User: How does a nanobody grip a site that mixes a flexible-looking, proline-rich tail with helices bearing both greasy and charged side chains? The target is a DUF7660 domain-containing protein from Actinomycetes.

Target: MTMPAPDLSGITSRQELAAYLLRLAQRVEQGEIRQENEQSVDYVKAAAYWTRSMHGFFANQGKETPEQPDWALIAMIFSAAFIYE

Starting nanobody: QVQLVESGGGSVQAGGSLRLSCAASGTTGGIFALGWFRQAPGKEREGVAALDLLAGSTYYADSVKGRFTVSLDNAKNTVYLQMNSLKPEDTALYYCAAEALRRRDSGPGGSQIYWGQGTQVTVSA

Structure prediction before any mutation:
């Protein structure tokens, strides 16, 4: 077993994405996920920077960067935006 | 710069229990996965248990399923490995690992794995 990649593949609909985002926000508020980007503009910038550079993340996992977004990739971008510096 | 410090190792008889701790410090904000690995003498390092922090999922090697439990105390920034029903074949140096998103000012996007120095677990027959 190697270090697990984040597996958000269970998020396959807009309803599941919305539920995930609400839980993600709760976990940040509760301190379960450390928030590095406290201002909303910084959060959006972090999302943009990570999205531009996500190929490195997928390459570390031996994966190709997705050509088309799906609900799971959207969930990943929102999650990364909280922690990507 | 993530520093990981393991503790809780020791000697125990077969059937006993131990709880390992791994305290994380430094720039821990980008961590998205935590794990426990072990290496016995003359063997390759193998993964034991892991947490996918984004999905909230846990993973275990087949050899430890049902006996070991990984957990996280967010307030203490500490990951634990509860080891029950220990066997001599569990004897190894146990390492904590954390994988974090690489800081954007440190090059292209990606991730980096950080390792602790390890704590010894010895299980007598």
């Amino acid at each position: 077993m190697t270090m697990p990649a984040p597996d958000l593949s269970g998020i396959t609909s807009r309803q599941e994405l919305a539920a995930y985002l609400l839980r993600l926000a709760q976990r940040v508020e509760q301190g379960e996920i450390r928030q590095e980007n406290e201002q909303s503009v910084d959060y959006v910038k972090a999302a943009a920077y990570w999205t531009r550079s996500m190929h490195g993340f997928f390459a570390n996992q031996g994966k190709e960067t997705p050509e088309q977004p799906d609900w799971a990739l959207i969930a990943m971008i929102f999650s990364a935006a909280f922690i990507y510096e | 710069q993530v520093q990981l410090v393991e503790s809780g190792g020791g000697s125990v008889q077969a059937g006993g229990s131990l709880r390992l701790s791994c305290a994380a410090s430094g720039t821990t904000g980008g961590i998205f996965a935590l794990g426990w690995f072990r290496q016995a003498p003359g063997k390759e390092r193998e993964g034991v248990a892991a947490l996918d922090l984004l999905a909230g999922s846990t993973y275990y090697a087949d050899s430890v399923k049902g006996r070991f439990t990984v957990s996280l105390d967010n307030a203490k920034n500490t990951v634990y490995l509860q080891m029950n029903s220990l066997k001599p074949e569990d004897t190894a140096l146990y390492y904590c690992a954390a994988e974090a998103l690489r800081r954007r000012d440190s090059g292209p996007g990606g991730s980096q794995i950080y390792w602790g120095q390890g704590t010894q677990v010895t299980v007598s027959a």

Expert: It has to cover nonpolar surface while giving any buried polar groups a partner. Every structure and outcome here comes from a computed prediction, not a measurement. Numbering runs sequentially along each chain, not by an antibody scheme, and edits always refer to the binder.

User: The first candidate has I31L in CDR1 and A55P in CDR2. I31 grazes target I83, and A55 grazes target D7 and L8. What happens?

Expert: The calculation disfavors it, so the start remains the baseline, our best design so far. L31 still only brushes I83, while P55 rests against L8. Proline may constrain CDR2 awkwardly, but the contacts don't explain the decline.

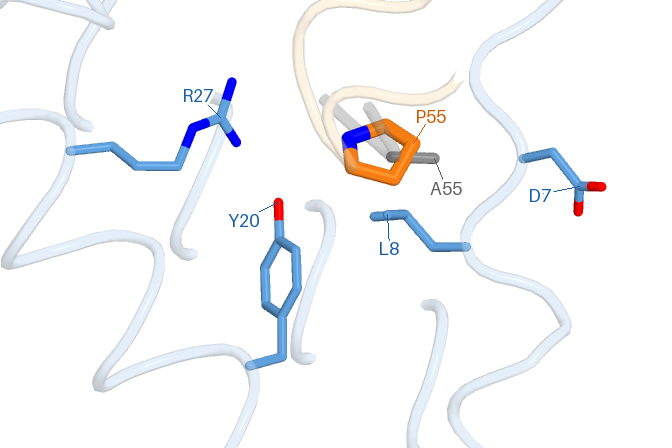
A55P near target D7 and L8, with the old side chain gray, the new one orange and target residues blue. In every panel, a dashed line is a polar contact in that particular model; the text follows the consensus of the predictions, so the two can differ.

User: What about D52P with Y59K? In CDR2, D52 lies against target P6 and hydrogen-bonds to the D7 backbone, while Y59 covers target P4.

Expert: The result is essentially unchanged, and the baseline stays. Both new residues contact P4. The D52 bond disappears, but binder A55 gains a backbone bond to target D7, which may compensate.

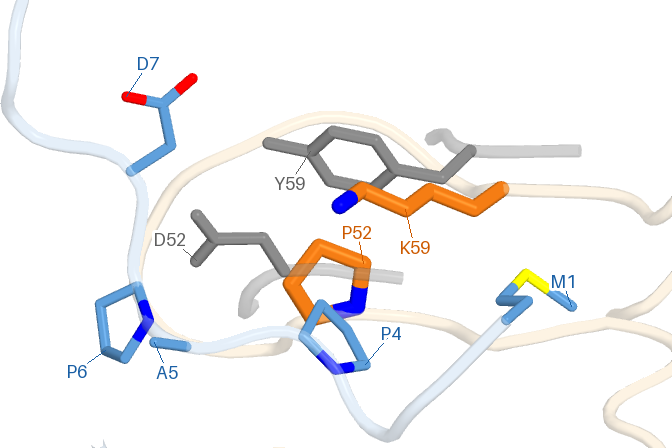
D52P and Y59K beside target P4, P6 and D7.

User: Next are T28I and G56E. T28 in CDR1 hydrogen-bonds to target R34, and G56 in CDR2 has no lasting contact.

Expert: This pair is favored and becomes the baseline. I28 leans on R34, and E56 forms salt bridges with target R23 and R27, despite the like charge of target E32 nearby. Pairing an acid with those arginines plausibly helps, though neither edit is tested alone.

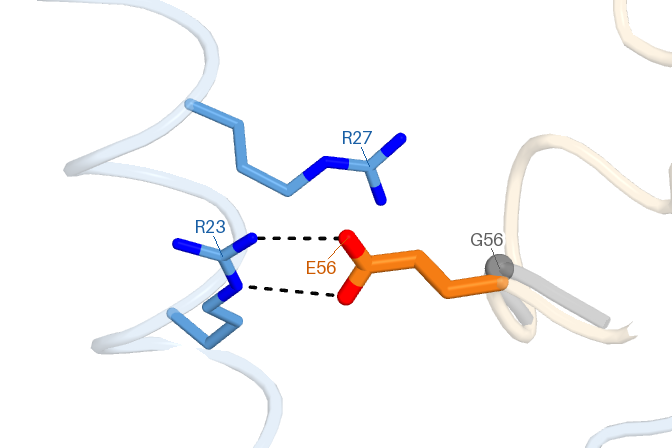
G56E with target R23 and R27.

User: And P108S with G110R in CDR3? P108 has no steady partner, and G110 skims target G56, F57 and N60.

Expert: The calculation is indifferent, so neither edit is kept. S108 brushes target S53 and Y84, while R110 meets G56 and hydrogen-bonds to N60. Such contacts may add little where water competes for them.

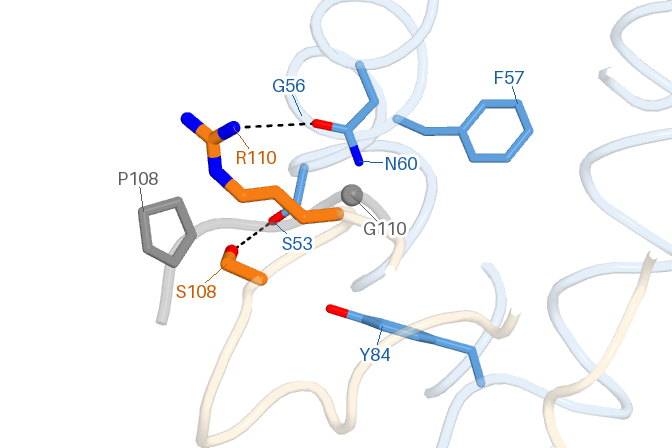
G110R and P108S near target S53, G56, N60 and Y84.

User: Suppose we combine L34P, G35F, E56A and G109K. L34 and G35 in CDR1 graze target M3, E56 holds the arginines, and G109 in CDR3 skims target S53, G56 and F57.

Expert: That combination is disfavored and dropped. F35 reaches target M3 and P4, and K109 meets target G56, but P34 has no stable contact and A56 loses the salt bridges. Lost charge pairing could be responsible, as could crowding within the nanobody.

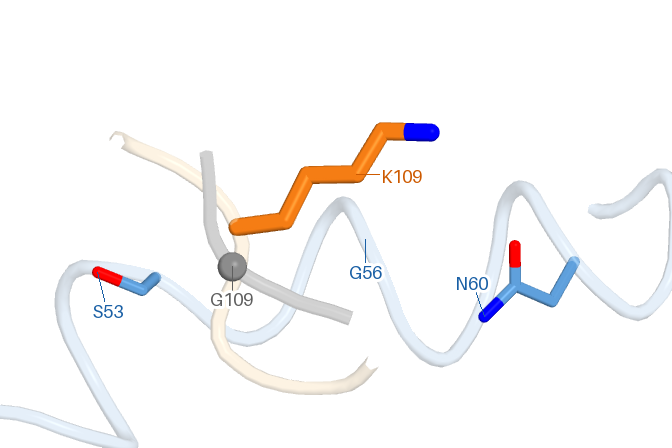
G109K near target S53, G56 and N60.

User: How about E56Q and R104S? E56 bridges target R23 and R27, while R104 in CDR3 lies along target Y49, Y84 and E85, bonding to the E85 backbone.

Expert: The calculation prefers the baseline. Q56 still touches R27 but cannot form a salt bridge, and S104 only just reaches Y84. Removing the charge at one site and the long side chain at the other may both matter.

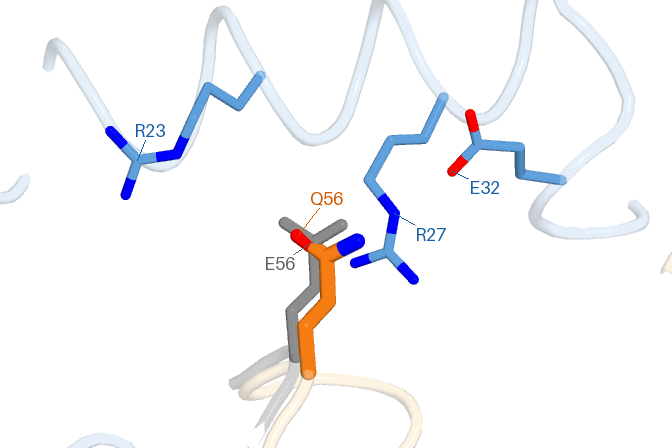
E56Q with target R23, R27 and E32.

User: Then F32Y and D52M? F32 in CDR1 touches target P6 and F57, and D52 contacts target P6 and the D7 backbone.

Expert: These are disfavored too. Y32 keeps the same partners, whereas M52 shifts to target P4 without the D7 bond. Binder R104 also leaves both target tyrosines, suggesting a wider disturbance of the fit.

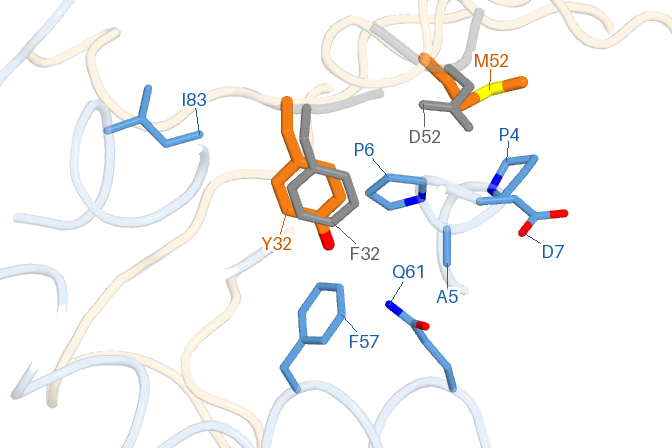
F32Y and D52M near target P4, P6, D7 and F57.

User: Consider E56G, E99R, R102G and G109A. E56 pairs with the arginines. In CDR3, E99 brushes target M3, R102 brushes target Y84, and G109 skims target S53, G56 and F57.

Expert: The set is disfavored and none of it is retained. R99 bonds to the M3 backbone, G102 stays marginal, and A109 nestles against target W50, S53 and Y84. Binder G56 forfeits the salt bridges, however, which may mask gains elsewhere.

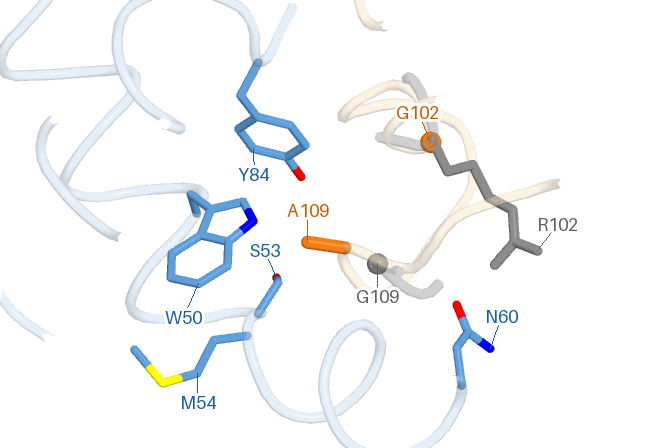
G109A and R102G near target W50, S53 and Y84.

User: What do L53N and L101G do? The L53 backbone in CDR2 bonds to target R27, and L101 in CDR3 sits against target F57, A80, I83 and Y84.

Expert: They leave the design disfavored relative to the baseline. N53 adds a side-chain bond to R27, but G101 keeps only a trace of contact with I83. Uncovering that hydrophobic patch probably costs more than the bond returns.

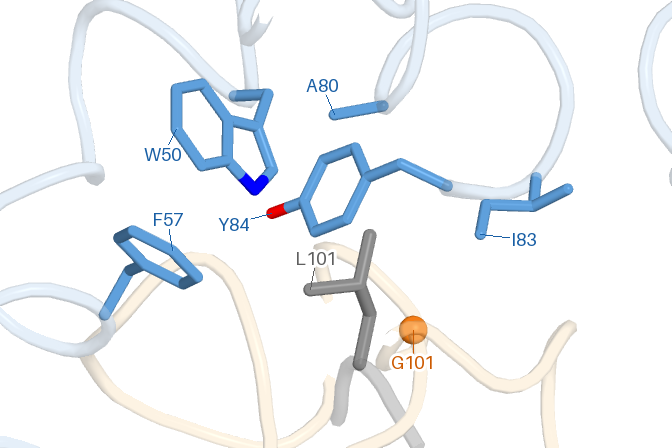
L101G beside target F57, A80, I83 and Y84.

User: Now F32L with E99R. F32 touches target P6 and F57, and E99 lightly touches target M3.

Expert: The calculation favors this candidate, and both edits enter the baseline. L32 keeps P6 but gives up F57. R99 runs along target M3, P4 and A5, hydrogen-bonding to the M3 and P4 backbones. Arginine can donate to backbone carbonyls as glutamate cannot, so it may secure the tail, although L32 could contribute too.

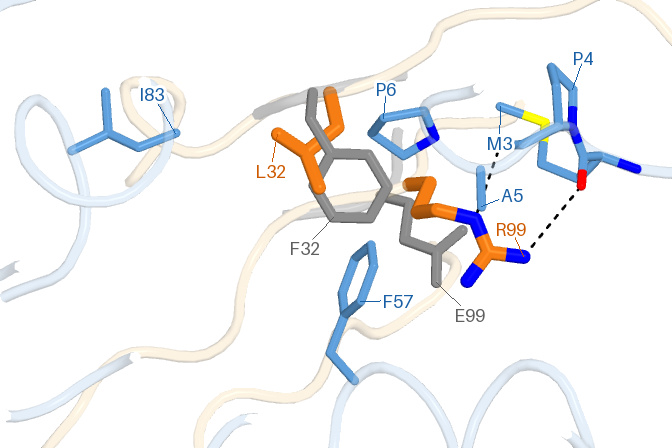
E99R and F32L beside target M3, P4, A5 and P6.

User: What if those positions change again, with L32D and R99K? L32 rests on target P6, and R99 follows target M3 through A5.

Expert: That is strongly disfavored, and the baseline holds. D32 puts a charge against nonpolar P6. K99 bonds to P4 but loses the M3 bond and the A5 contact, and binder R104 lets go of its partners. Both desolvating the acid and losing arginine's broad donor group could hurt.

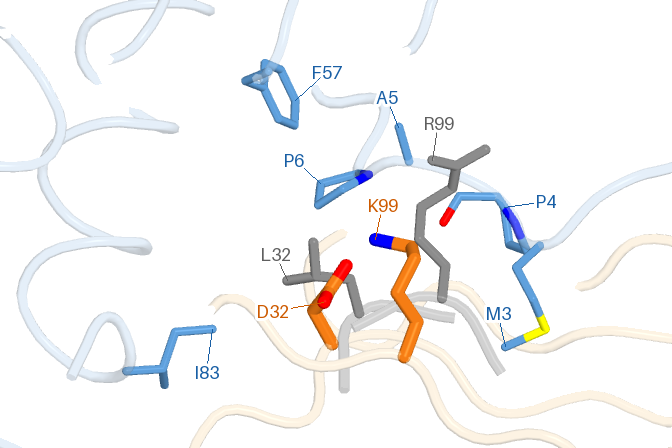
R99K and L32D near target M3, P4, A5 and P6.

User: Next come L54I, P108S, G109A and G110R. L54 in CDR2 touches target P6, M76 and S79, and its backbone bonds to target R27. P108 and G110 make glancing contacts, while G109 hydrogen-bonds to target S53.

Expert: This group is favored and carried forward as the baseline. I54 contacts target P6 and L8, with backbone bonds to target Y20 and R27. A109 fits against target W50, S53 and Y84, making backbone bonds to S53 and F57. S108 stays peripheral, and R110 lies over target G56 and N60. Since P108S and G110R were neutral on an earlier baseline, I54 and A109 are the likelier contributors, perhaps through a closer nonpolar fit.

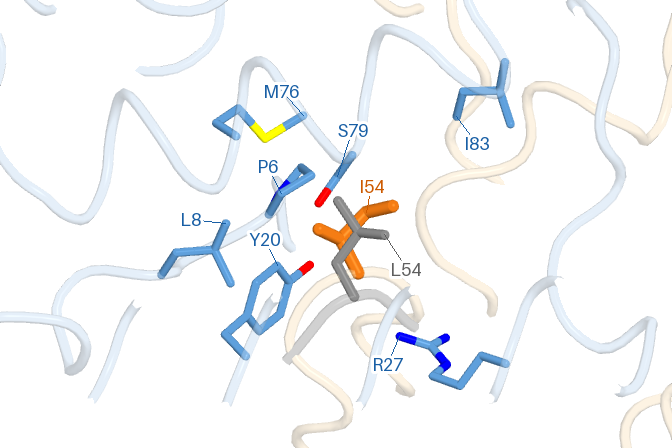
L54I among target P6, L8, Y20 and R27.

User: How do I54Y, R104M, R110Y and S111L fare? I54 touches target P6 and L8, R104 spans target Y49, Y84 and E85, R110 covers target G56 and N60, and S111 in CDR3 bonds to N60.

Expert: The calculation heavily disfavors them, so they are discarded. Y54 moves to target L24, I33 and S79, M104 loses steady contact, and Y110 only skims the surface. L111 reaches target F57 and Q61 but loses the side-chain bond to N60. The new shapes seem to displace established contacts, with no single culprit identifiable.

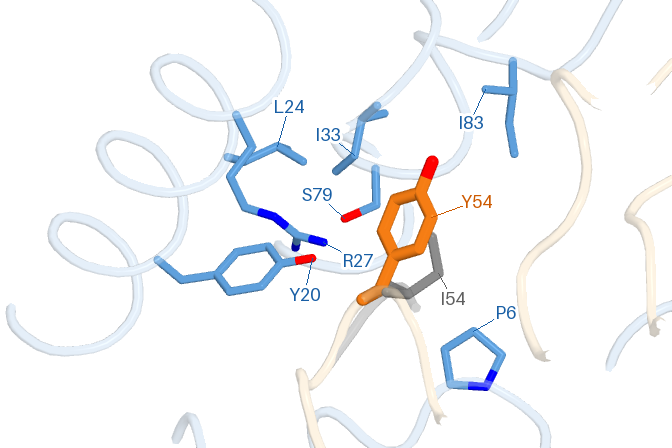
I54Y near target P6, L24, I33 and S79.

User: And D52Y with L53P? D52 engages target P6 and D7, and the L53 backbone bonds to target R27.

Expert: This is also strongly disfavored. The prediction finds no reliable binding arrangement, so new contacts cannot be read. A bulky ring beside a rigid proline might distort CDR2, but that is conjecture.

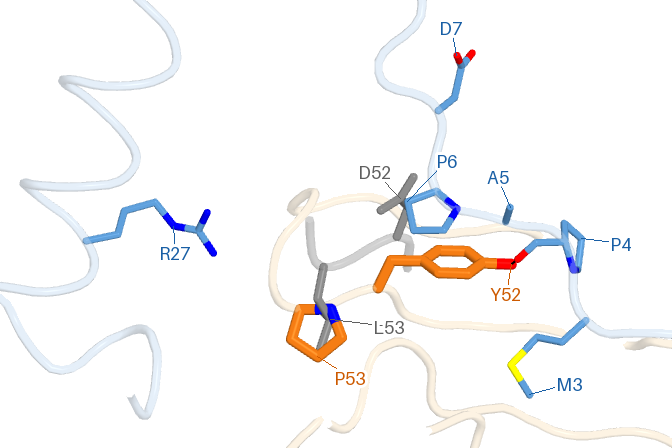
D52Y and L53P with target P6, D7 and R27.

User: What about D52E and R104K? D52 bonds to the target D7 backbone, and R104 lies along target Y49, Y84 and E85.

Expert: Although both charges are preserved, the calculation disfavors the pair. E52 spreads over target P4, A5 and P6 without the D7 bond, while K104 keeps the same partners. Aspartate's shorter reach may suit the tail, or arginine's flat end may suit the tyrosines.

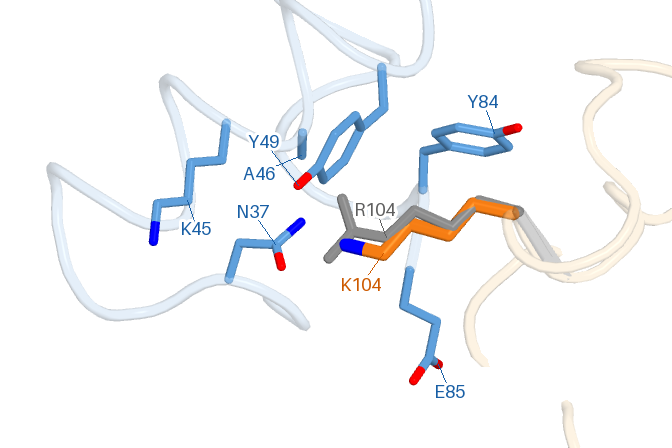
R104K beside target Y49, Y84 and E85.

User: Take G35Y, E56P, G107D and R110L. G35 grazes target M3, E56 bridges the arginines, G107 in CDR3 grazes target S53 and H55, and R110 covers target G56 and N60.

Expert: They are disfavored by a wide margin. Y35 bonds to the target P4 backbone and D107 to H55, but L110 loses N60 and P56 has no salt bridges. Binder I54 also loses its R27 bond, so a loosened CDR2 may outweigh the additions.

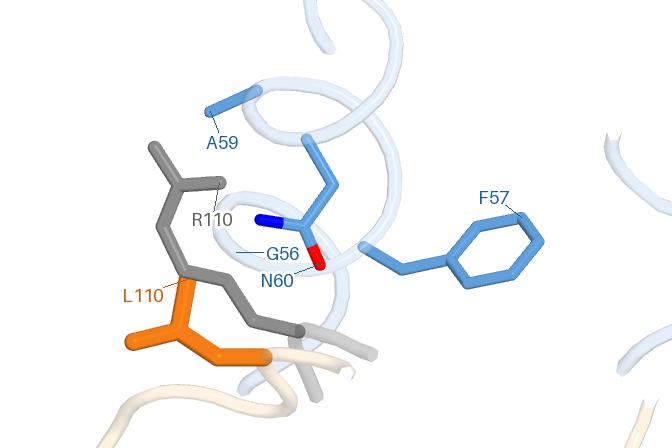
R110L near target G56 and N60.

User: What of D52N, E56D, R99K and L101F? D52 and R99 bond to the target's tail, E56 bridges target R23 and R27, and L101 touches target I83 and Y84.

Expert: The calculation again greatly prefers the baseline. N52 lacks the D7 bond, D56 bridges only R27, and K99 holds only target M3. F101 adds target W50, but binder A33 and A50 lose target P4. These similar residues apparently miss the reach and bonding geometry of the originals.

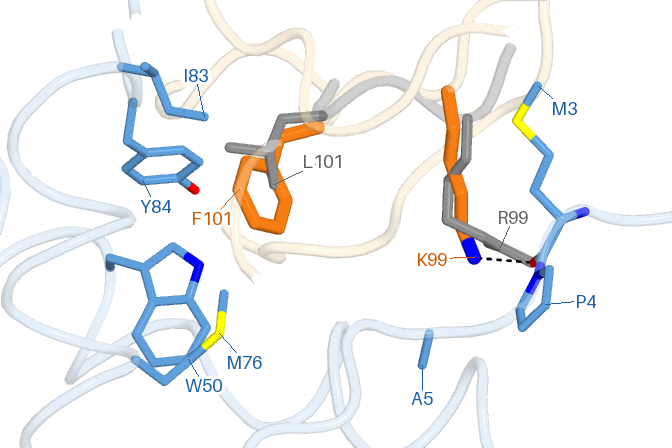
L101F and R99K near target M3, P4, W50, I83 and Y84.

User: Which design is best overall?

Expert: It carries T28I, F32L, L54I, G56E, E99R, P108S, G109A and G110R. The calculation strongly favors it over the start, and its predicted interface is confident.

Final nanobody: QVQLVESGGGSVQAGGSLRLSCAASGTIGGILALGWFRQAPGKEREGVAALDLIAESTYYADSVKGRFTVSLDNAKNTVYLQMNSLKPEDTALYYCAARALRRRDSGSARSQIYWGQGTQVTVSA

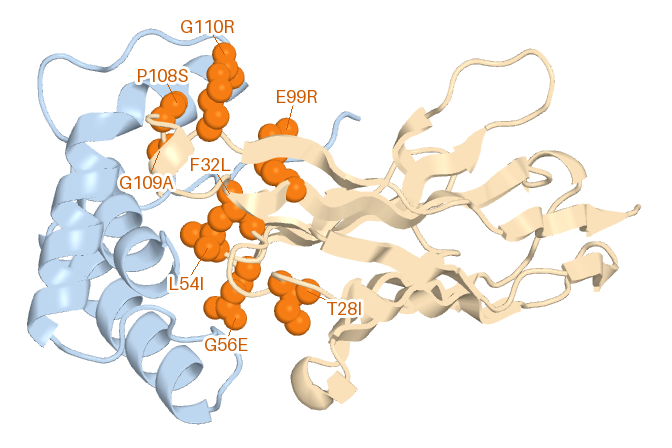
The final complex, with the target pale blue, the binder pale orange and side chains differing from the start as orange spheres.

User: So what does this target want from a binder?

Expert: The predictions favor holding the target's tail with binder R99 and D52 as backbone partners, backed by nonpolar contacts from binder L32, A33, F37, I54 and Y59. They favor glutamate at binder position 56, which reaches both target R23 and R27. In CDR3, they favor leucine at 101 against target I83 and Y84, a small alanine at 109 beside target W50, a long arginine at 104 along the tyrosines, and serine at 111 for target N60.

They argue against removing or shortening the acid at binder position 56, lysine at 99, an acid at 32, glycine at 101, and aromatic bulk at 35, 52 or 54. Because every edit comes with others, these preferences remain inferences, and real binding is unknown.